# Minibinder variants against corrinoid adenosyltransferase

The target was corrinoid adenosyltransferase from Clostridiaceae.

Target sequence: MGIVTKTGDKGTTGTLGGERVLKSSPLIELNGQIDELNSSLGYLCSLIDEGAEFTRKKEITDFIRYIQNGLYNMGSEISSKYEVLRFNESHPKLLEEKIDELTSLMPEQTHFILFSGTRQATYTHVTRSLARRAERQYVRYLLEEEIETFPQSYMFLNRLSDYLFTLARYLNQELGGTEITTTAWK

Starting binder sequence: VQEQYDAKFQELLDNMAEQSIVFSKFGSIEEQQANRERRWARIQELLEQLHALLRAMKEQARREQ

This is the structural model for those sequences.
């Protein structure tokens, strides 16, 4: 264990092979990426809170806190090897419902877009990319642990990246950001 | 075996990327749903194939001890 275990508790060199496995294990990498994602959501909330008012501001920041709590429970479920289940099908379904709700408040998307606009929207896309990275790491973890079906916490993470895409579009709409349509190069 | 695993894992990553709403939003509602189901079925199939490759790699390593 590197910086976190400077006292050398579980990362000691006495068992170099074990130490290396612990430091690079799919579980440790997954939890680290979930933590990074969660930190990014925290910064996103700060950006939204400090910005201009818009109709659904509190509802959205409250829901981001719900997501952060979900990521905490995801870590607990994974660390217990799913002996303590924290997720059921209602959790990814709520993300789908929120996607539909925000989508209903925006014009239909008919083109691919660049990730542009306000600070809040563009950082939401940064957070989205971190969610997608954590999703890939979750699959690596499932393979290593021989878990052959996708847990509901994985489905939550899968839907989260789509929610963040939709949220970024909504933040641009409400905060006056410009969405830029992609163009094919010839 | 390792090259097979790497190739299959990359295909899984490609399908996960295409599953995203960013790339799957267009078309009628029915077409979008059908495309999501098809990609999800492929993703689950790839997960099964990757597990089989991992088991084969573990068995090979065990025999070499």
């Amino acid at each position: 264990m590197g910086i976190v275990t400077k006292t050398g508790d579980k990362g000691t060199t006495g068992t170099l092979g074990g130490e290396r496995v612990l430091k690079s294990s799919p579980l440790i990498e997954l939890n680290g990426q979930i933590d990074e994602l969660n930190s990014s959501l925290g910064y996103l909330c700060s950006l939204i809170d400090e910005g201009a008012e818009f109709t659904r501001k509190k509802e959205i920041t409250d829901f981001i806190r719900y997501i952060q709590n979900g990521l905490y429970n995801m870590g607990s479920e994974i660390s217990s090897k799913y002996e303590v289940l924290r997720f059921n099908e209602s959790h990814p379904k709520l993300l789908e419902e929120k996607i539909d709700e925000l989508t209903s408040l925006m014009p239909e998307q008919t083109h691919f877009i660049l990730f542009s606009g306000t600070r809040q929207a563009t950082y939401t896309h940064v957070t989205r990319s971190l969610a997608r990275r954590a999703e890939r790491q979750y699959v690596r973890y499932l393979l290593e642990e021989e878990i052959e079906t996708f847990p509901q916490s994985y489905m939550f993470l899968n839907r989260l990246s789509d929610y963040l895409f939709t949220l970024a579009r909504y933040l641009n709409q409400e905060l006056g950001g410009t969405e830029i349509t992609t163009t094919a190069w010839k | 075996v390792q090259e097979q695993y790497d190739a299959k894992f990359q295909e899984l990553l490609d399908n996960m990327a295409e599953q995203s709403i960013v790339f799957s939003k267009f078309g009628s509602i029915e077409e979008q749903q059908a495309n999501r189901e098809r990609r999800w079925a492929r993703i689950q199939e790839l997960l099964e194939q990757l597990h089989a490759l991992l088991r084969a790699m573990k068995e090979q390593a065990r025999r070499e001890q």

All structures and binding effects described here were computed rather than measured, and may be mistaken.

## 1. M16Y/F26V/L47K

M16Y/F26V/L47K was likely a setback against the starting design, which served as the reference (the best design so far). In the reference, binder Met16 lay against target Glu135, Arg136 and Val139, binder Phe26 against the target's Thr110–Phe112 loop, and binder Leu47 against target Leu143, Glu148 and Phe150. The variant could not be placed reliably. A lysine among the largely hydrophobic partners of Leu47 was a plausible cost, though the three effects could not be separated.

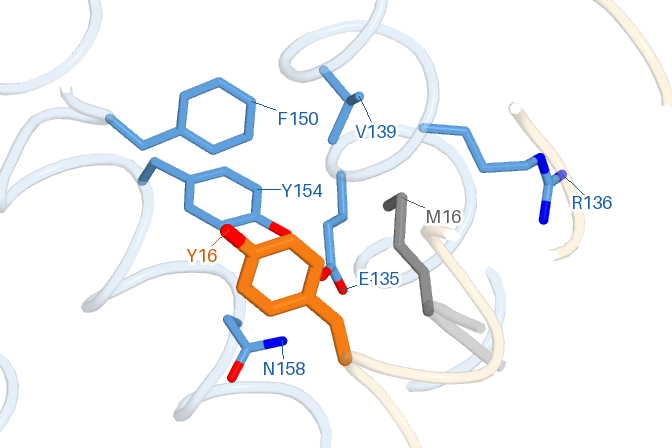
M16Y near target Glu135, Arg136 and Val139, with the old side chain in gray, the new one in orange and target residues in blue. Throughout, dashed lines are the polar contacts of just the one model drawn; some don't hold up in repeat predictions, and the text doesn't count them.

## 2. R36W/L50E/L54E

Relative to the reference, R36W/L50E/L54E seemed to strongly disfavor complex formation. Binder Leu50 and Leu54, on the second helix, had both covered target Leu143, while binder Arg36 sat near the like charge of target Arg159. No dependable pose emerged. Any relief of that repulsion may have been outweighed by presenting two carboxylates to a leucine.

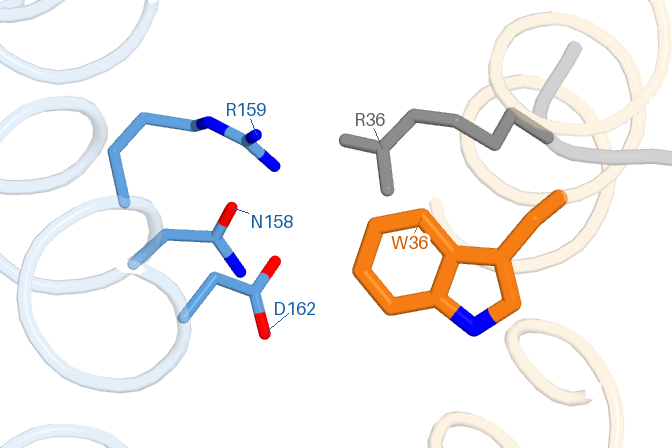
R36W beside target Asn158, Arg159 and Asp162, with the variant laid onto the reference pose.

## 3. L13K/F26Y/K58L

Per the model, L13K/F26Y/K58L probably lowered affinity for the target. Binder Leu13 had rested on target Arg136, where a lysine would bring like charges together, and binder Lys58 had formed a salt bridge with target Glu146, which leucine cannot do. Either change, or the hydroxyl added to binder Phe26, could have mattered, but the variant's placement was uncertain.

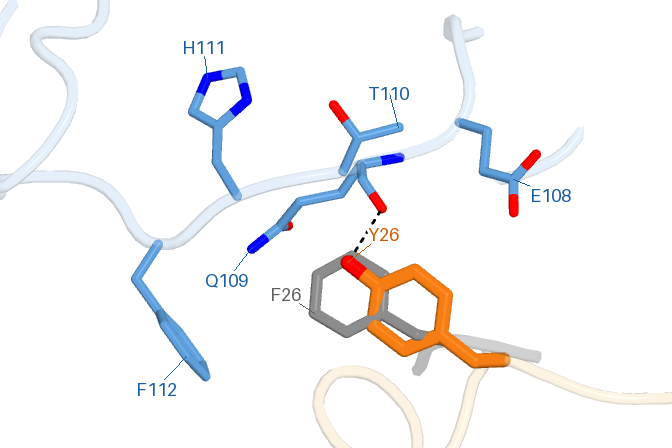
F26Y beside the target loop from Glu108 to Phe112.

## 4. L13M

L13M made the predicted interaction neither stronger nor weaker. Binder Met13 kept the contact with target Arg136 and also reached Val139 as the pose shifted. A flexible hydrophobic side chain apparently served as well as leucine, and the reference was retained.

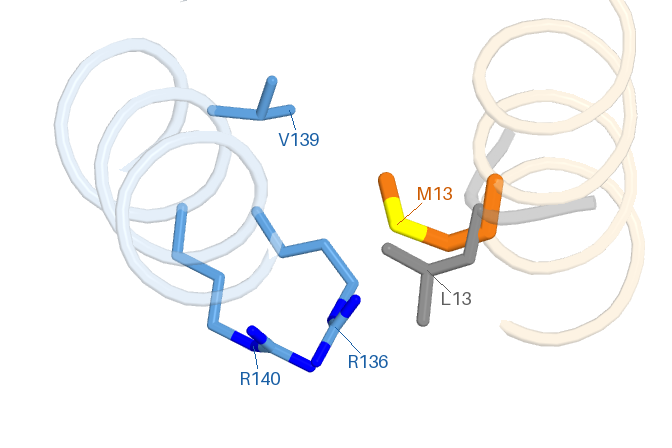
L13M with target Arg136, Val139 and Arg140.

## 5. F26M/R36D/W40Y

F26M/R36D/W40Y was likely a wash. Binder Met26 stayed on the target loop and added Gln109, while binder Asp36 exchanged one like-charged neighbor, target Arg159, for another, Asp162. Binder Trp40 had lain on target Phe150, Tyr154 and Met155, whereas the tyrosine met Asn158 and Arg159 and hydrogen-bonded to Asp162. In the shifted pose, binder Glu18 gained salt bridges to target Arg128 and Arg132, but binder Ile21 left target Asp162 and Phe165. The gains and losses may have canceled.

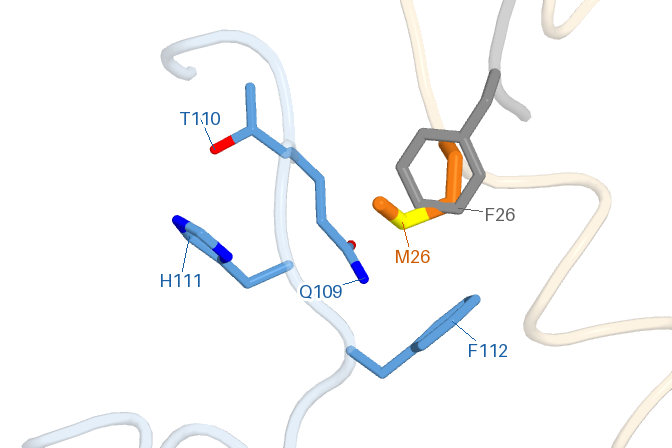
F26M against target Gln109, Thr110, His111 and Phe112.

## 6. L12P/L13A

L12P/L13A seemed to leave complex formation about unaffected. Binder position 12 lost its faint contact with target Val139, and binder Ala13 only grazed target Arg136. Proline usually strains a helix, but the binder settled differently, perhaps in compensation: its Glu18 paired with target Arg132 and its Lys25 reached target Phe165, while its Phe9 left target Arg140.

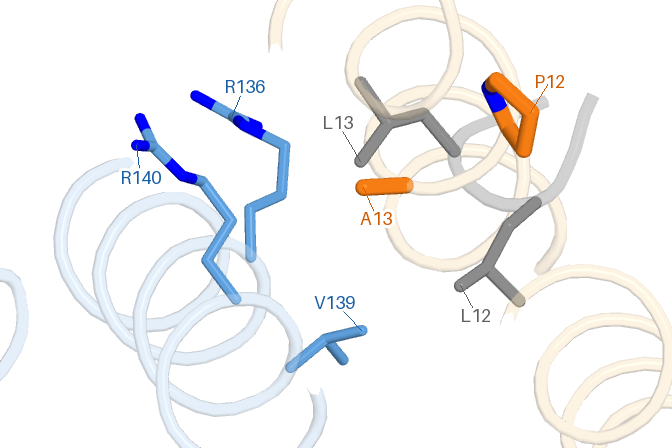
L12P/L13A near target Arg136, Val139 and Arg140.

## 7. F9W/A17W

F9W/A17W probably did not alter the modeled affinity. Binder Trp9 kept the phenylalanine's contacts with target Arg140 and Leu143 and added Val139. Binder Trp17, like the alanine before it, scarcely reached target Arg132. There seemed to be room for both larger side chains but no net reward for them.

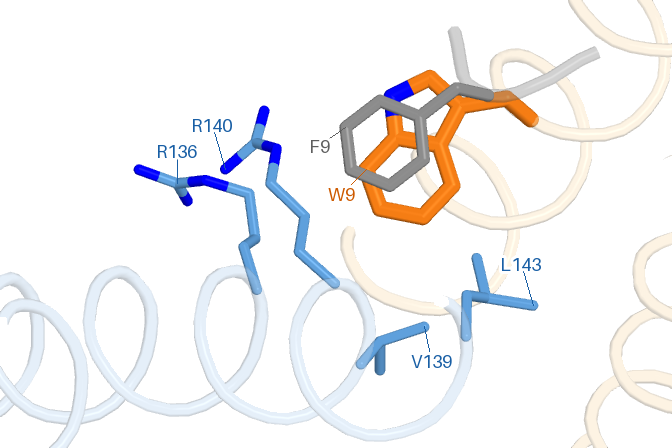
F9W with target Val139, Arg140 and Leu143.

## 8. I21Y/R36Q/L50Q

Relative to the reference, I21Y/R36Q/L50Q made the predicted interaction weaker. Binder Ile21 had sat against target Asp162 and Phe165, with a backbone hydrogen bond to Asp162. The variant had no well-defined pose. A bulky tyrosine at that site, or a polar glutamine facing target Leu143, might have cost more than neutralizing binder Arg36 could return.

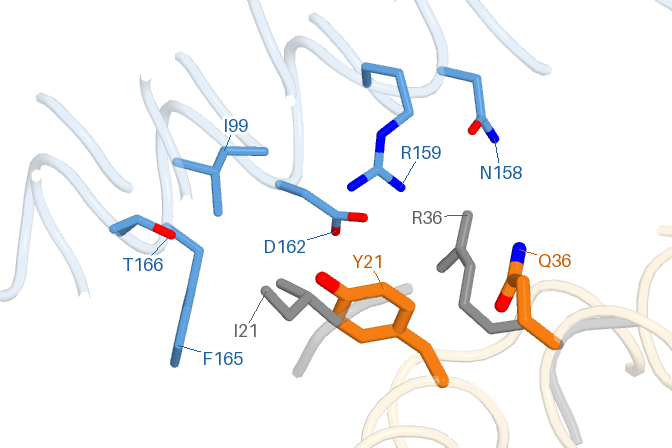
I21Y/R36Q near target Arg159, Asp162 and Phe165, with the variant laid onto the reference pose.

## 9. F9R/I21M

F9R/I21M was likely a setback. Binder Phe9 had covered target Arg140 and Leu143, so arginine would put a positive charge beside another and remove an aromatic surface that tryptophan had preserved. Without a reliable pose, a cost from replacing the branched binder Ile21 remained possible too.

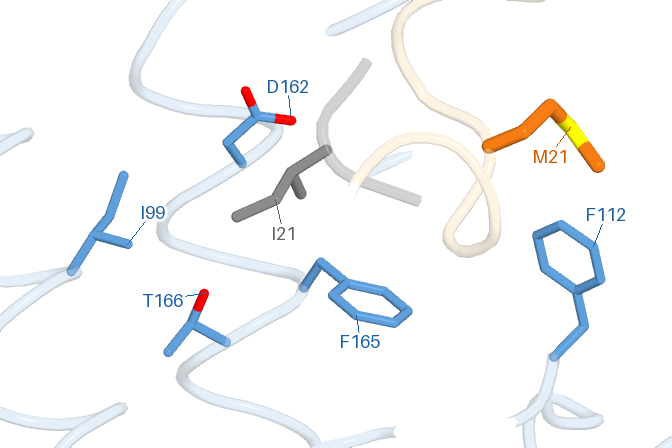
I21M near target Phe112, Asp162 and Phe165, with the variant laid onto the reference pose.

## 10. S20Y/F26H

S20Y/F26H appeared to leave complex formation much as it was. Binder Tyr20 lost the serine's hydrogen bond to target Asp162 and found no lasting partner. Binder His26 moved from target Thr110–Phe112 to Gln109 and Phe165 and hydrogen-bonded to Thr166. The shift drew binder Ile21 off target Asp162 and Phe165 but brought binder Ile29 onto target Asp100, Thr103 and Ser104, apparently an even trade.

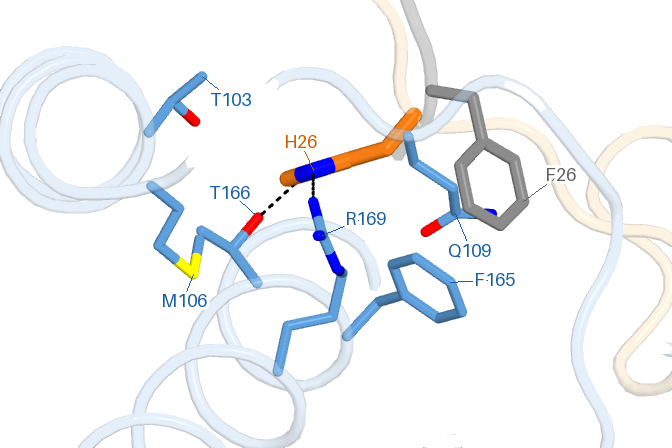
F26H with target Gln109, Phe165 and Thr166, the old binder laid onto the new pose.

## 11. K25T/R36E

Per the model, K25T/R36E probably lowered affinity. Binder Lys25 had only brushed target Thr103, and a glutamate at binder position 36 might have been expected to suit target Arg159. Target Asp162 also lay nearby, but aspartate had been tolerated in variant 5. With no trustworthy pose, the contacts did not explain this result.

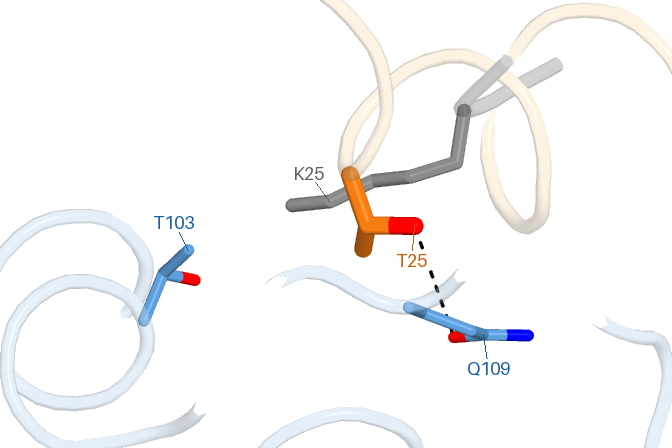
K25T near target Thr103 and Gln109.

## 12. Y5Q/L50D

Y5Q/L50D weakened the predicted interaction. Both binder residues had faced target Leu143, Tyr5 marginally and Leu50 closely, and the variant's position was unresolved. Glutamate, glutamine and aspartate at binder position 50 had each appeared in a poorer variant, suggesting a need for a hydrophobic side chain, although none was tested alone.

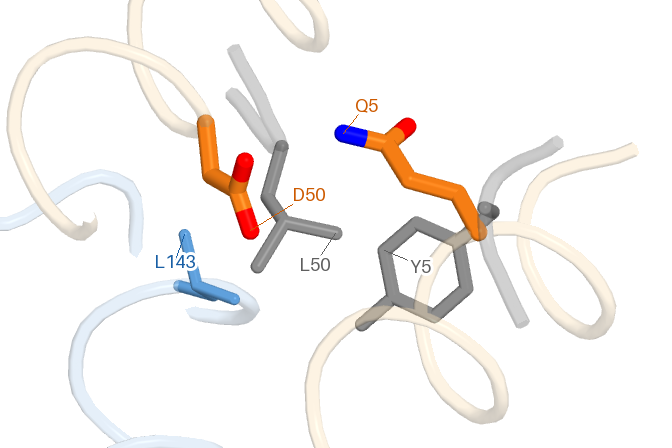
Y5Q/L50D around target Leu143.

## 13. F26G

F26G was likely an improvement, and it became the reference. Binder position 26 gave up its contacts with target Thr110, His111 and Phe112 and merely skimmed Gln109. In the new pose, binder Ser28 made a backbone hydrogen bond to target Glu108, and binder Ile29 met target Thr103. In exchange, binder Met16 left target Val139, binder Ile21 left target Asp162, and binder Glu31 approached the like charge of target Glu108. Glycine's small size and backbone freedom may have let the binder's loop seat itself more favorably.

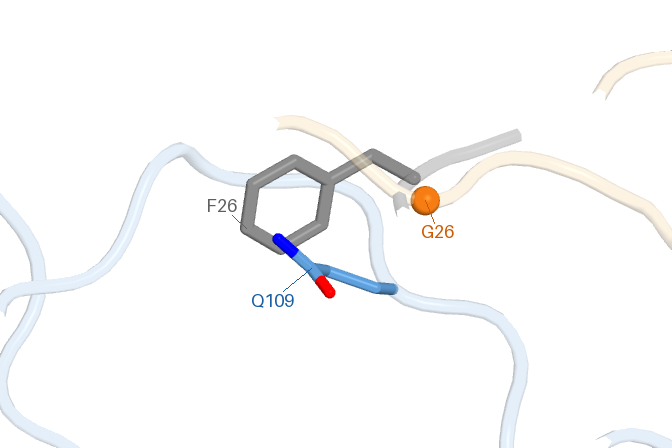
F26G beside target Gln109, with the old binder laid onto the new pose.

## 14. F23W

Relative to the F26G reference, F23W seemed to disfavor complex formation. Binder Trp23 pressed on target Phe112, which the phenylalanine had hardly reached, and binder Met16 regained target Val139. However, binder Gln33, Arg36 and Trp40 lost their respective contacts with target Asp100, Ile99 and Asn158. The larger ring may have gained local contact at the expense of the second helix.

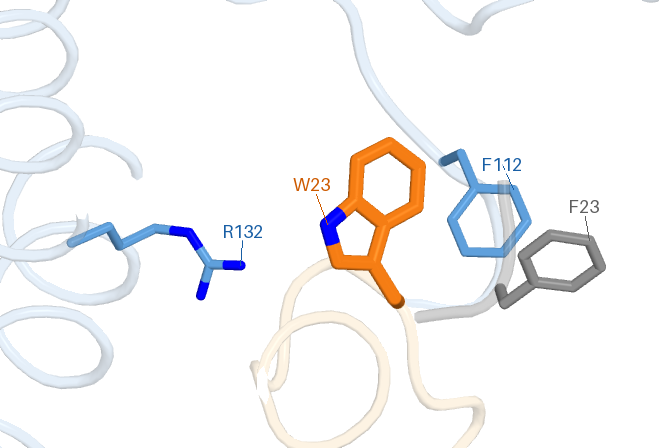
F23W with target Phe112 and Arg132, the old binder laid onto the new pose.

## 15. S20T/Q32Y/R36M

Per the model, S20T/Q32Y/R36M probably lowered affinity sharply. In the reference, binder Ser20 and Gln32 made only glancing contacts, whereas binder Arg36 now lay along target Ile99, Arg159 and Asp162 and formed a salt bridge with Asp100. Losing that bridge was the most plausible cause, but the mutations came together and yielded no credible pose.

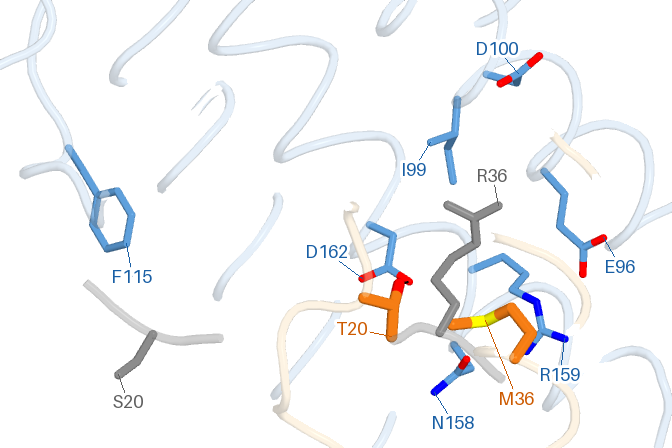
S20T/R36M with target Ile99, Asp100, Phe115, Arg159 and Asp162.

## 16. Q19E/S28D/L47G

Q19E/S28D/L47G made the predicted interaction much weaker. Binder Gln19 had been peripheral, but binder Leu47 had rested on target Phe150, and glycine would both remove that contact and loosen the helix. Aspartate at binder position 28 would also bring a negative charge toward target Glu108. The variant could not be positioned with confidence, so both explanations remained inferences.

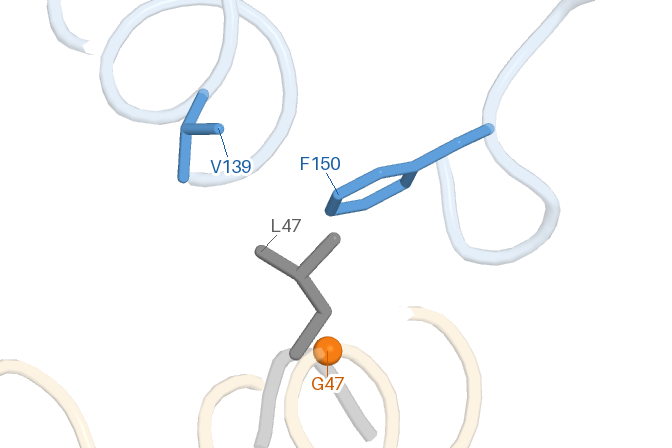
L47G near target Val139 and Phe150.

## 17. F23R/S24Q/W40T

F23R/S24Q/W40T was likely an improvement, and all three mutations joined F26G in the reference. Binder Arg23 had no stable partner, while binder Gln24 settled on target Phe165, which the serine had only grazed. Binder Thr40 kept target Met155 and Asn158 but released Phe150 and Tyr154. Elsewhere, binder Met16 recovered target Val139 and binder Gln44 hydrogen-bonded to the backbone of target Glu148, although binder Leu13, Ser28 and Leu54 gave up earlier contacts. Longer reach at position 24 and less bulk at 40 may have improved the fit.

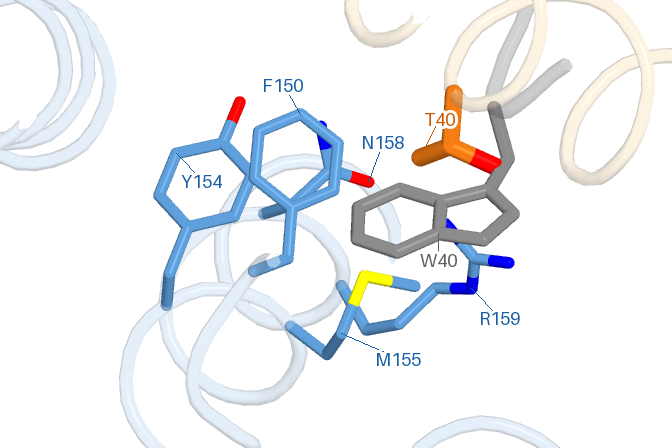
W40T with target Phe150, Tyr154, Met155 and Asn158.

## 18. R23F/R39F

Relative to that reference, R23F/R39F seemed to strongly favor complex formation, and both mutations were kept. The restored binder Phe23 now lay against target Ile99, Asp162 and Phe165, a largely hydrophobic site suited to its ring. Binder Phe39 lost the arginine's salt bridge to target Asp162 and made no consistent contact. Binder Leu13 returned to target Arg136, binder Gln19 hydrogen-bonded to target Asn158, and binder Gln24 added target Phe112. Phe23 had been marginal in the F26G design, so removing Arg39 may have helped open this site to it, though neither mutation was tested alone.

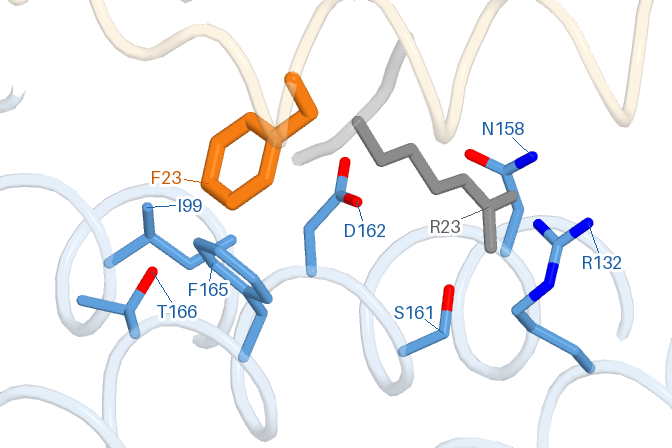
R23F with target Ile99, Asp162 and Phe165.

## The best design and what the target favors

Variant 18 was the best design and ranked far above the start, with a confidently predicted interface. Its net mutations were S24Q/F26G/R39F/W40T.

Final binder sequence: VQEQYDAKFQELLDNMAEQSIVFQKGGSIEEQQANRERFTARIQELLEQLHALLRAMKEQARREQ

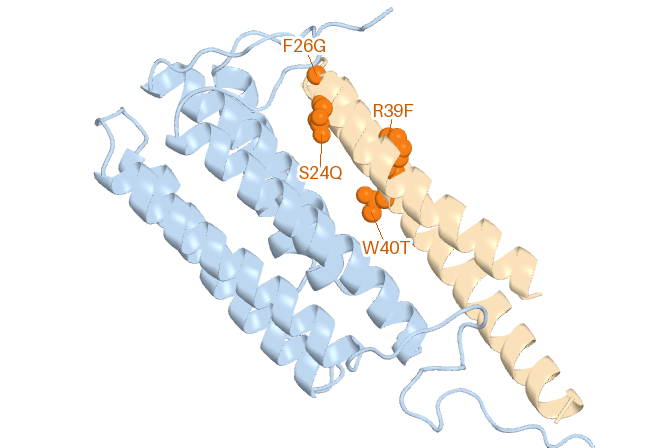
The whole final complex, with the target in pale blue, the binder in pale orange and the side chains that differ from the start as orange spheres.

The predictions favored a hydrophobic binder face over target Val139, Leu143 and Phe150. It comprised an aromatic residue at position 9, Met16, Ile43, and leucines at 47, 50 and 54. At its edge, binder Arg55 and Lys58 paired with target Glu148 and Glu146.

Near the binder's loop, they favored glycine at 26, the only gain traced to a single mutation, with Phe23 and Gln24 against target Phe165 and Arg36 bridging to target Asp100. The best combination also had the small threonine at binder position 40 and phenylalanine at 39, whose role appeared indirect at most.

The predictions disfavored tryptophan at binder position 23 in the F26G design. They also went against variants with polar or charged residues at 47, 50 or 54, glycine at 47, positive charges at 9 or 13 beside the target's arginines, or methionine at 36 once the arginine there had engaged target Asp100. Those latter cautions rested on combined mutations and were less certain for any one position.